A phenylalanine on one of the target's helices lay at the heart of the binding site, with the binder's third helix gathered around its ring. The target was a DUF4142 domain-containing protein from Acetobacteraceae, possibly a single domain of it, and the binder was an 82-residue minibinder. None of these binders was made or assayed; all structures and binding effects were computed.

Target sequence: MQRRTAMGALGAAAIIPGLIRTASAQTRPAGSVAQFRQMALMGNQFSTQTSDLAPGRAQHDIVKAFAHFEGAEQRSILQAMQIAGLPVRAMPLPPERMQVVQQLQGLQGAQFDSLYLRVQLQGHQELLQAHEGLVAAGTQDEKVISTIAVAAIQQHIAMLQGLQQRLPA

Starting design: MTLKERLREIWRSFGISDEEFEKQYNEFELAVLGRFYGLDPSADASIPPPSIESFEKHADLFEKIKYRHYTLTAKVIHFLNQ

Predicted starting complex, target first:
């Protein structure tokens, strides 16, 4: 496989205006494998729970679409971990994340969309750290699953940034 | 019909050119596959890439993520271009 091909593709990709991310050079975040696993599972659970609120609460169809595909993606990642024999036991969300879920449960319309996009962006940045950690330090199954997840997370971050700019609070 | 051909039809339905689709499809494919073939020059060389055999074990996940990712991407591009 030629370096020139990968450099061109990895350095130049953009899907939405200024959107697509090159693969991160930072594949060794600080922390332990156990910490990265917990971060990934907690982020998966938080993203799924918040996304499941959108069909009944979001104002914009594009927010509903993001939430639908995000929830399905997180469920597929969790299923891949389960099939690989990785420990994926659900845990209660920490109080601060549960508080955000509760806030979203009380919102409708533009207020829902604004908070949802903000916490999804923050959550994706945390998921990115977790999956980059697993790429660096995880098992072979984790390295593969997380390599795929990193690419998708980076593009979702750009989508969320673009949607926030278009959909003001 | 291949996954790529199905995705191209979805992008056409949102009015996105085949040229833009090919660019975006190829760039995402290489972002993922560059890790497995050691083609990412920014990667830490002391971290070995995952094996191709391990990647093939998770090919179903990769196909599902590509379908969902490119479907959502087309919707977001369409929305942002309005």

The binder's third helix ran from target D141, past that phenylalanine, F69, to target R166. Its second helix and the following loop covered the neighboring surface around target V144, T147 and A151. Each step below was made on the incumbent, the best design so far, and judged against it.

## Step 1: Position 68

The R to Q substitution at position 68 was predicted to enhance affinity. Arginine had rested against target F69 and A72, hydrogen bonding to S76 and the A72 backbone. Glutamine kept the S76 bond and lay against target A72 and E73, while the pose shifted and binder K64 gained a hydrogen bond to target Q79. A shorter, neutral side chain may have fitted this spot more easily. The variant became the incumbent.

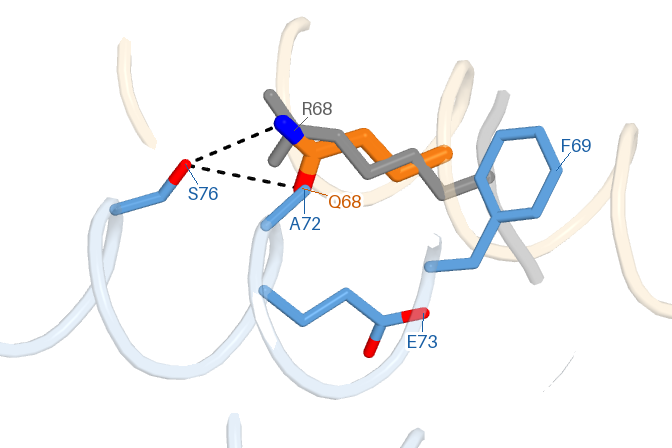
R (gray) to Q (orange) at position 68, with target F69, A72, E73 and S76 in blue. The close-ups each come from a single predicted structure, whose polar contacts are dashed; the discussion ignores those that don't recur across predictions.

## Step 2: Positions 76 and 77

V to L at position 76 and I to N at position 77 were evaluated together, and modelled binding was weaker than the incumbent's. Leucine kept valine's contacts with target I62 and M159 and added L163, but binder T73 lost target M159. Neither residue at 77 held a steady contact. Crowding at 76 or asparagine's poor helix propensity could have been responsible, and both substitutions were dropped.

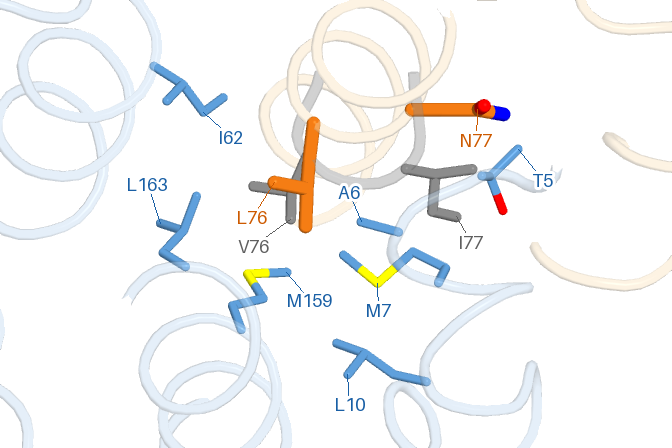
V to L at position 76 and I to N at position 77, with target I62, M159 and L163.

## Step 3: Position 42

Given S to Y at position 42, binding was expected to be essentially unaltered. This loop serine had only grazed target R21, whereas tyrosine lay against it. The added contact brought no evident benefit, so serine stayed.

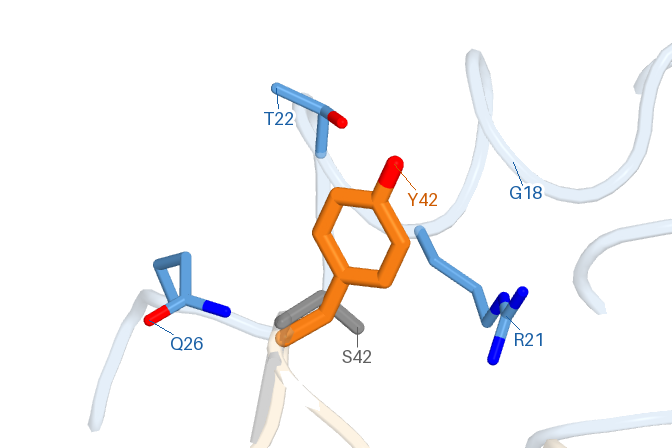
S to Y at position 42, with target G18, R21, T22 and Q26.

## Step 4: Position 27

The variant with E to Q at position 27 was predicted to bind about as well as the incumbent. Glutamate, on the second helix, had brushed target A13, and glutamine brushed G18 in a shifted pose. Charge seemed to matter little at this fringe, and the incumbent stood.

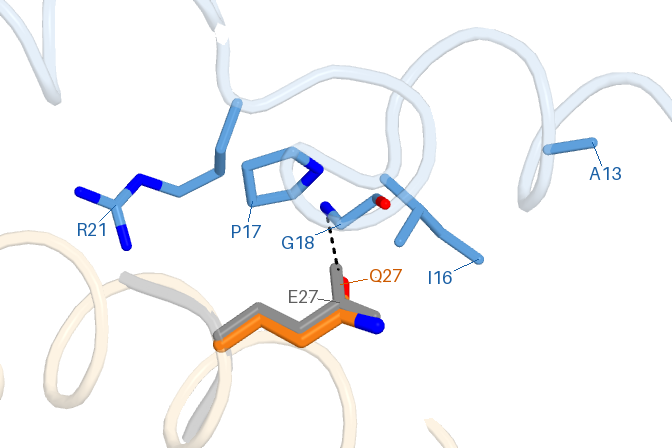
E to Q at position 27, with target A13, I16 and G18.

## Step 5: Positions 27 and 80

Substituting E to M at position 27 and L to M at position 80 was neutral for computed affinity. Binder M27 reached target A14 and I16, while M80 traded packing against target R166 for L163 and kept its backbone hydrogen bond to R166. Binder F55 lost target V144, and binder H69 its bond to target Q155. Gains and losses may have cancelled, and neither substitution was kept.

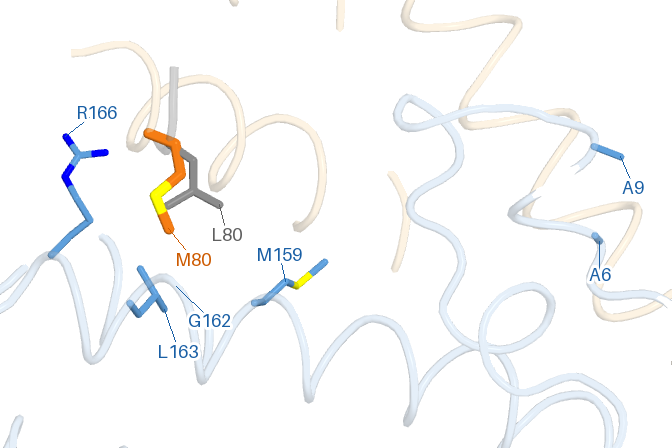
L to M at position 80, with target G162, L163 and R166.

## Step 6: Position 80

L to E at position 80 gave a binder modelled to bind about as strongly as the incumbent. Glutamate still touched target R166, but without leucine's contact with target G162, and the backbone bonds from binder positions 79 and 80 to R166 disappeared. Placing an acid beside an arginine did not produce a salt bridge here. Leucine remained.

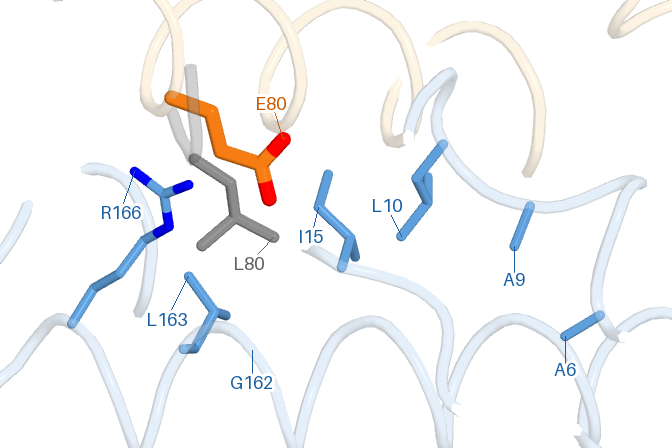
L to E at position 80, with target G162, L163 and R166.

## Step 7: Position 28

With F to L at position 28, expected binding was much the same. On the second helix, phenylalanine had covered target A151 and A152, while leucine reached only A151. Elsewhere, binder D44 gained a salt bridge to target R28. The alanine patch apparently accepted a smaller hydrophobe, but the substitution was not carried forward.

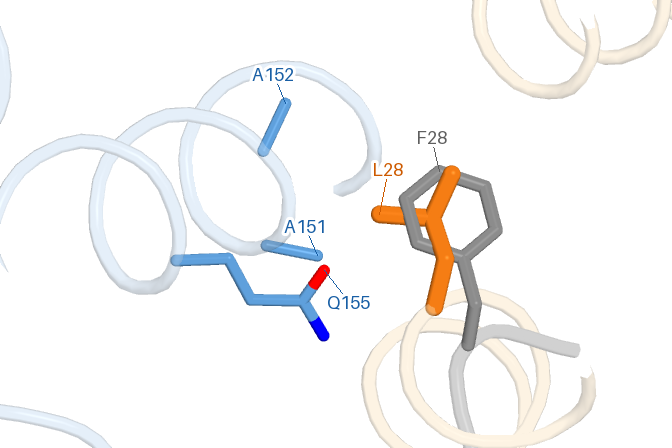
F to L at position 28, with target A151, A152 and Q155.

## Step 8: Position 65

The variant with I to L at position 65 was predicted to bind less avidly than the incumbent. Midway along the third helix, leucine kept isoleucine's contacts with target E73 and I148 and added target I77. Binder F36 gained target T147, and binder F55 lost target V144. These contacts did not explain the decline, though the two isomers branch differently and need not fill a space equally well. Isoleucine was retained.

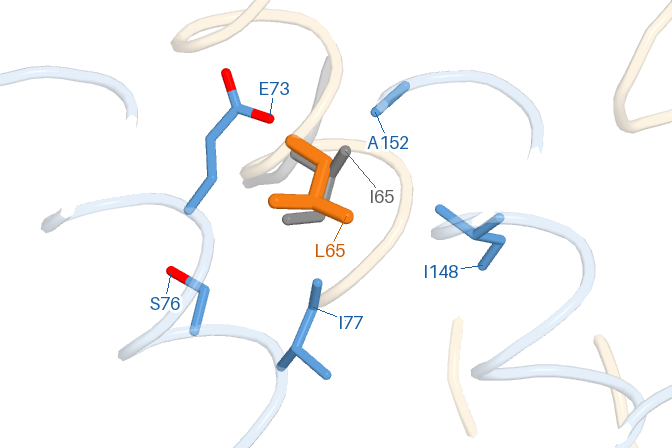
I to L at position 65, with target E73, I77 and I148.

## Step 9: Position 68

The Q to H substitution at position 68 reduced predicted affinity. Histidine kept the contacts with target A72 and E73 and added F69, but lost the hydrogen bond to target S76 that both glutamine and arginine had made. Its rigid ring probably could not aim a polar atom at that hydroxyl. Glutamine stayed.

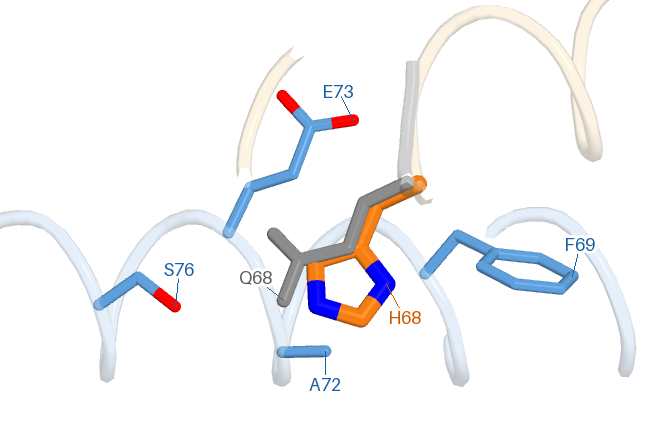
Q to H at position 68, with target F69, A72, E73 and S76.

## Step 10: Positions 48 and 79

When P to I at position 48 was evaluated with F to Y at position 79, computed binding roughly matched the incumbent's. The loop proline had scarcely reached target K143, whereas isoleucine made a backbone hydrogen bond to it in a shifted pose. Tyrosine preserved phenylalanine's contacts with target I62, L163 and R166 but lost L167. The pair was set aside.

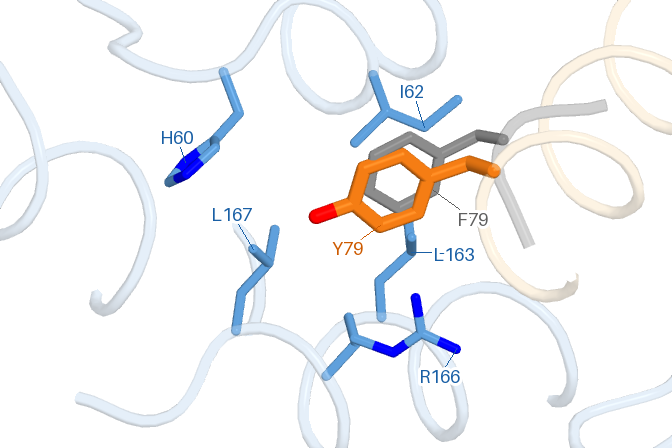
F to Y at position 79, with target I62, L163, R166 and L167.

## Step 11: Positions 47 and 50

Given I to V at position 47 and P to I at position 50, no real change in binding was expected. Both loop positions kept their partners, target A136 for the first and target K143 and V144 for the second. Other nonpolar shapes seemed to serve equally well, and the incumbent held.

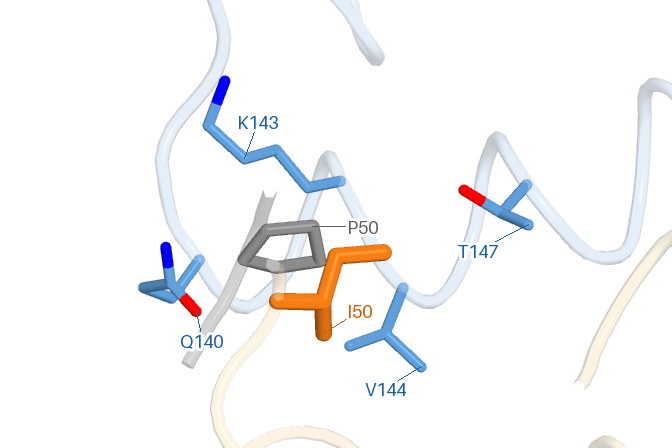
P to I at position 50, with target Q140, K143 and V144.

## Step 12: Position 32

The variant with V to F at position 32 was modelled to bind about as well as the incumbent. Valine, on the second helix, had touched target I148, and the ring also reached T147. The pose shifted, drawing binder H58 from target D141 and V144 toward A80 and A84. The extra bulk appeared to redistribute contacts without net benefit, so valine remained.

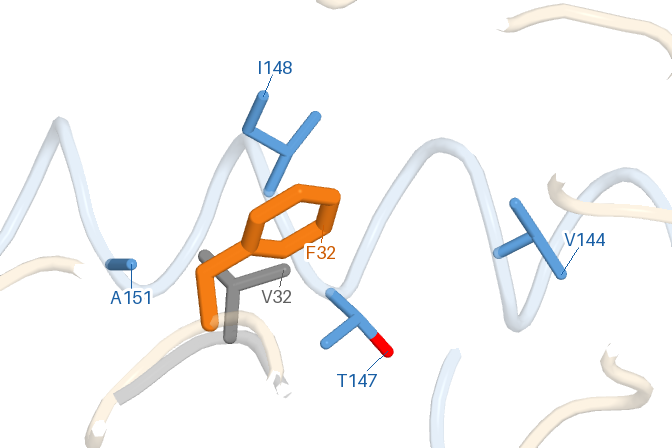
V to F at position 32, with target V144, T147, I148 and A151.

## Step 13: Positions 77 and 80

Substituting I to L at position 77 and L to Y at position 80 was neutral for predicted affinity. Leucine found target L19 where isoleucine had no stable partner. Tyrosine still lay against target G162 and R166, but binder positions 79 and 80 lost their backbone bonds to R166. In the shifted pose, new contacts with target M7 and L10 may have offset such losses. Neither substitution was adopted.

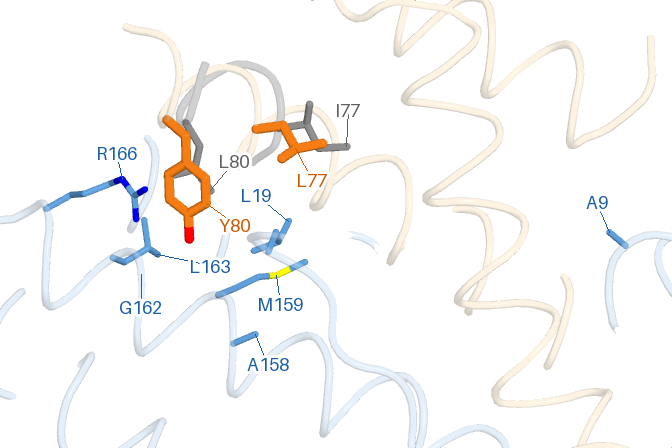
L to Y at position 80 and I to L at position 77, with target L19, G162 and R166.

## Step 14: Positions 58 and 61

H to F at position 58, evaluated with L to F at position 61, gave computed binding on a par with the incumbent's. Early in the third helix, F58 gave up histidine's hydrogen bond to target D141 and added target A80, I83 and A84. Binder F61 kept leucine's partners and added target I77. Broader nonpolar contact may have balanced the lost bond, and the incumbent was unchanged.

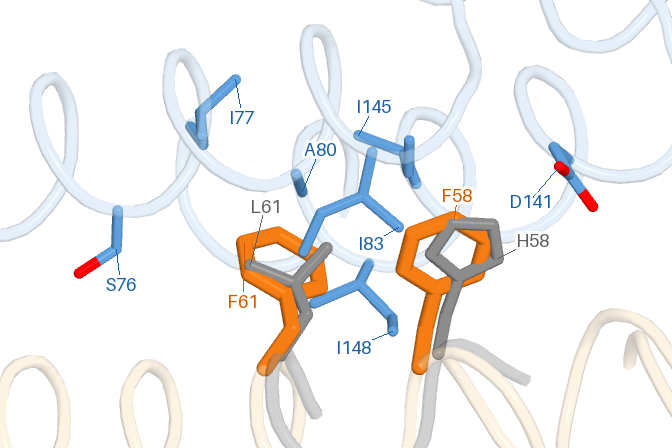
H to F at position 58 and L to F at position 61, with target I77, A80, I83 and D141.

## Step 15: Positions 55 and 69

Given F to I at position 55 and H to V at position 69, binding was expected to improve. Isoleucine only skimmed target V144, on which phenylalanine had rested. Valine lost histidine's hydrogen bond to target Q155 but stayed against that residue and added A152. On the second helix, binder F36 gained target T147 and I148, and binder R35 gained target Q26. Smaller side chains may have let the helices settle closer, although neither substitution was tested alone. This variant became the incumbent.

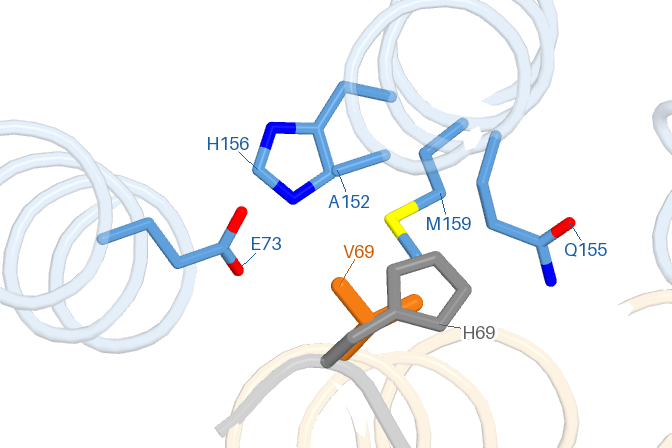
H to V at position 69, with target E73, A152 and Q155.

## Step 16: Position 32

The variant with V to E at position 32 was predicted to bind less avidly than the new incumbent. Valine had lightly touched target T147, I148 and A151, while glutamate found no lasting partner. The pose moved, and binder R35, S42 and D44 all lost contacts with target Q26. Since phenylalanine had been tolerated earlier, charge beside this largely nonpolar patch was a likelier cause than size. Valine was kept.

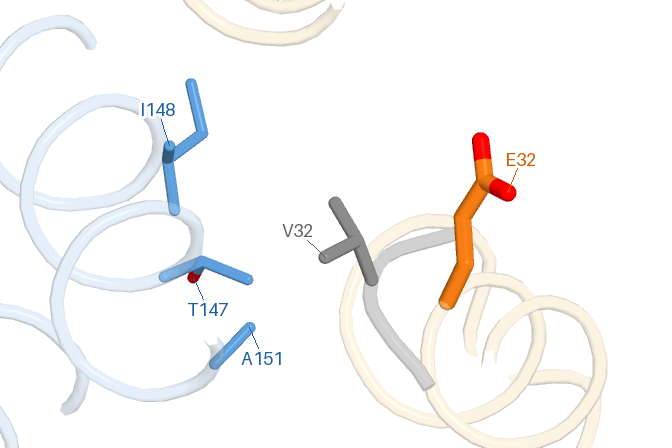
V to E at position 32, with target T147, I148 and A151.

## Step 17: Positions 61 and 72

Substituting L to K at both positions 61 and 72 sharply reduced predicted affinity. Binder L61 had nestled among target S76, A80, I145 and I148, but in a shifted pose lysine touched only A80 and I83. Binder L72 had sat against target A65, F66, F69 and M159. Its replacement lost A65 while forming salt bridges to target E70 and E73 and a hydrogen bond to H156. Those bonds probably could not repay the lost packing and the cost of burying charge, though each position's share was unknown. Both leucines stayed.

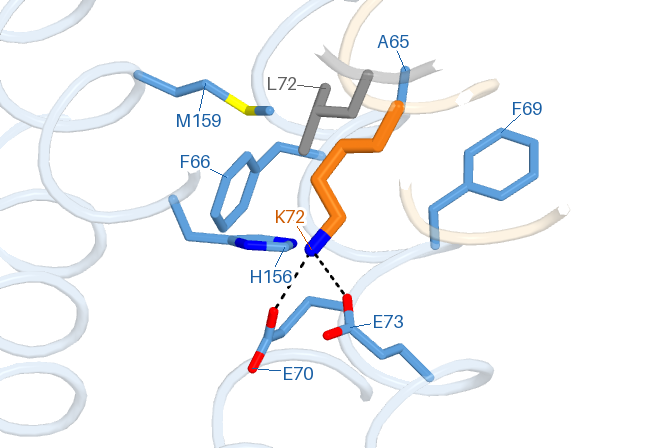
L to K at position 72, with target F66, F69, E70, E73, H156 and M159.

## Step 18: Positions 34 and 42

G to S at position 34 was evaluated with S to D at position 42, and modelled binding was about as strong as the incumbent's. Position 34, on the second helix, had no stable target contact either way. Aspartate lost serine's backbone hydrogen bond with target Q26 and merely brushed it, suggesting that this bond was dispensable. The pair was not retained.

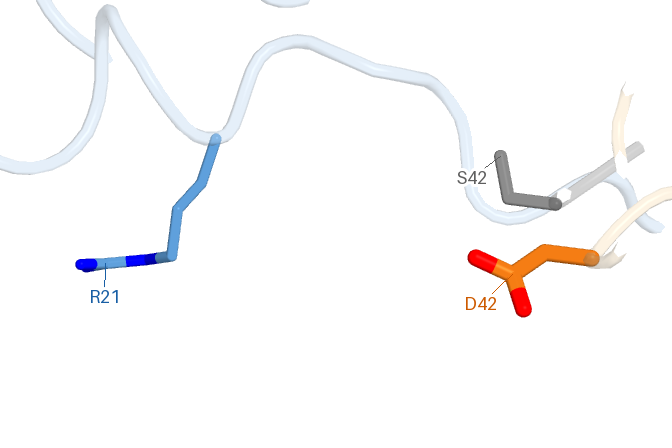
S to D at position 42, with target R21.

## What the target wanted

The best design carried R to Q at position 68, F to I at position 55 and H to V at position 69. It was predicted to bind far better than the starting design, and its interface was modelled with confidence.

Final design: MTLKERLREIWRSFGISDEEFEKQYNEFELAVLGRFYGLDPSADASIPPPSIESIEKHADLFEKIKYQVYTLTAKVIHFLNQ

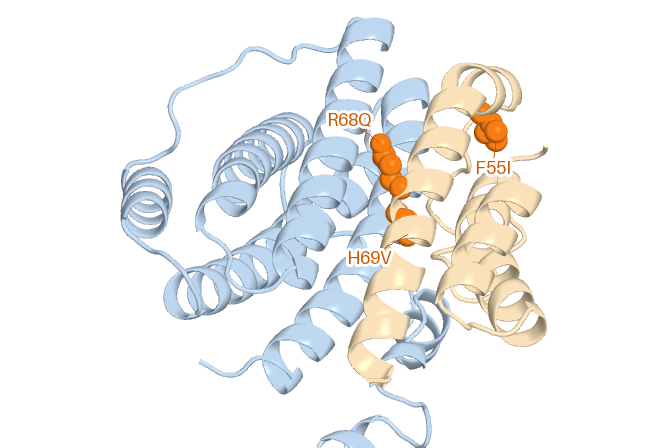
The final complex, with the target in pale blue, the binder in pale orange and side chains that differ from the start as orange spheres.

The predictions favored a hydrophobic stripe along the binder's third helix: L61 and I65 against target I148, L72 against target F66, F69 and M159, and V76 and F79 against target I62. Beside that stripe they preferred glutamine at 68, hydrogen bonded to target S76, and the compact pair of I55 and V69. Binder F28 and F36 extended the nonpolar cover from the second helix, while binder K57 and H58 supplied polar partners for target D141.

Binder positions 27, 42, 47, 48, 50 and 80 tolerated substitution without predicted gain, as did 32, 58 and 61 when given phenylalanine. The predictions argued against leucine at 65, histidine at 68, and leucine at 76 combined with asparagine at 77. They also disfavored charge facing the target's nonpolar surface, whether glutamate at 32 or, most strongly, lysines at 61 and 72 together.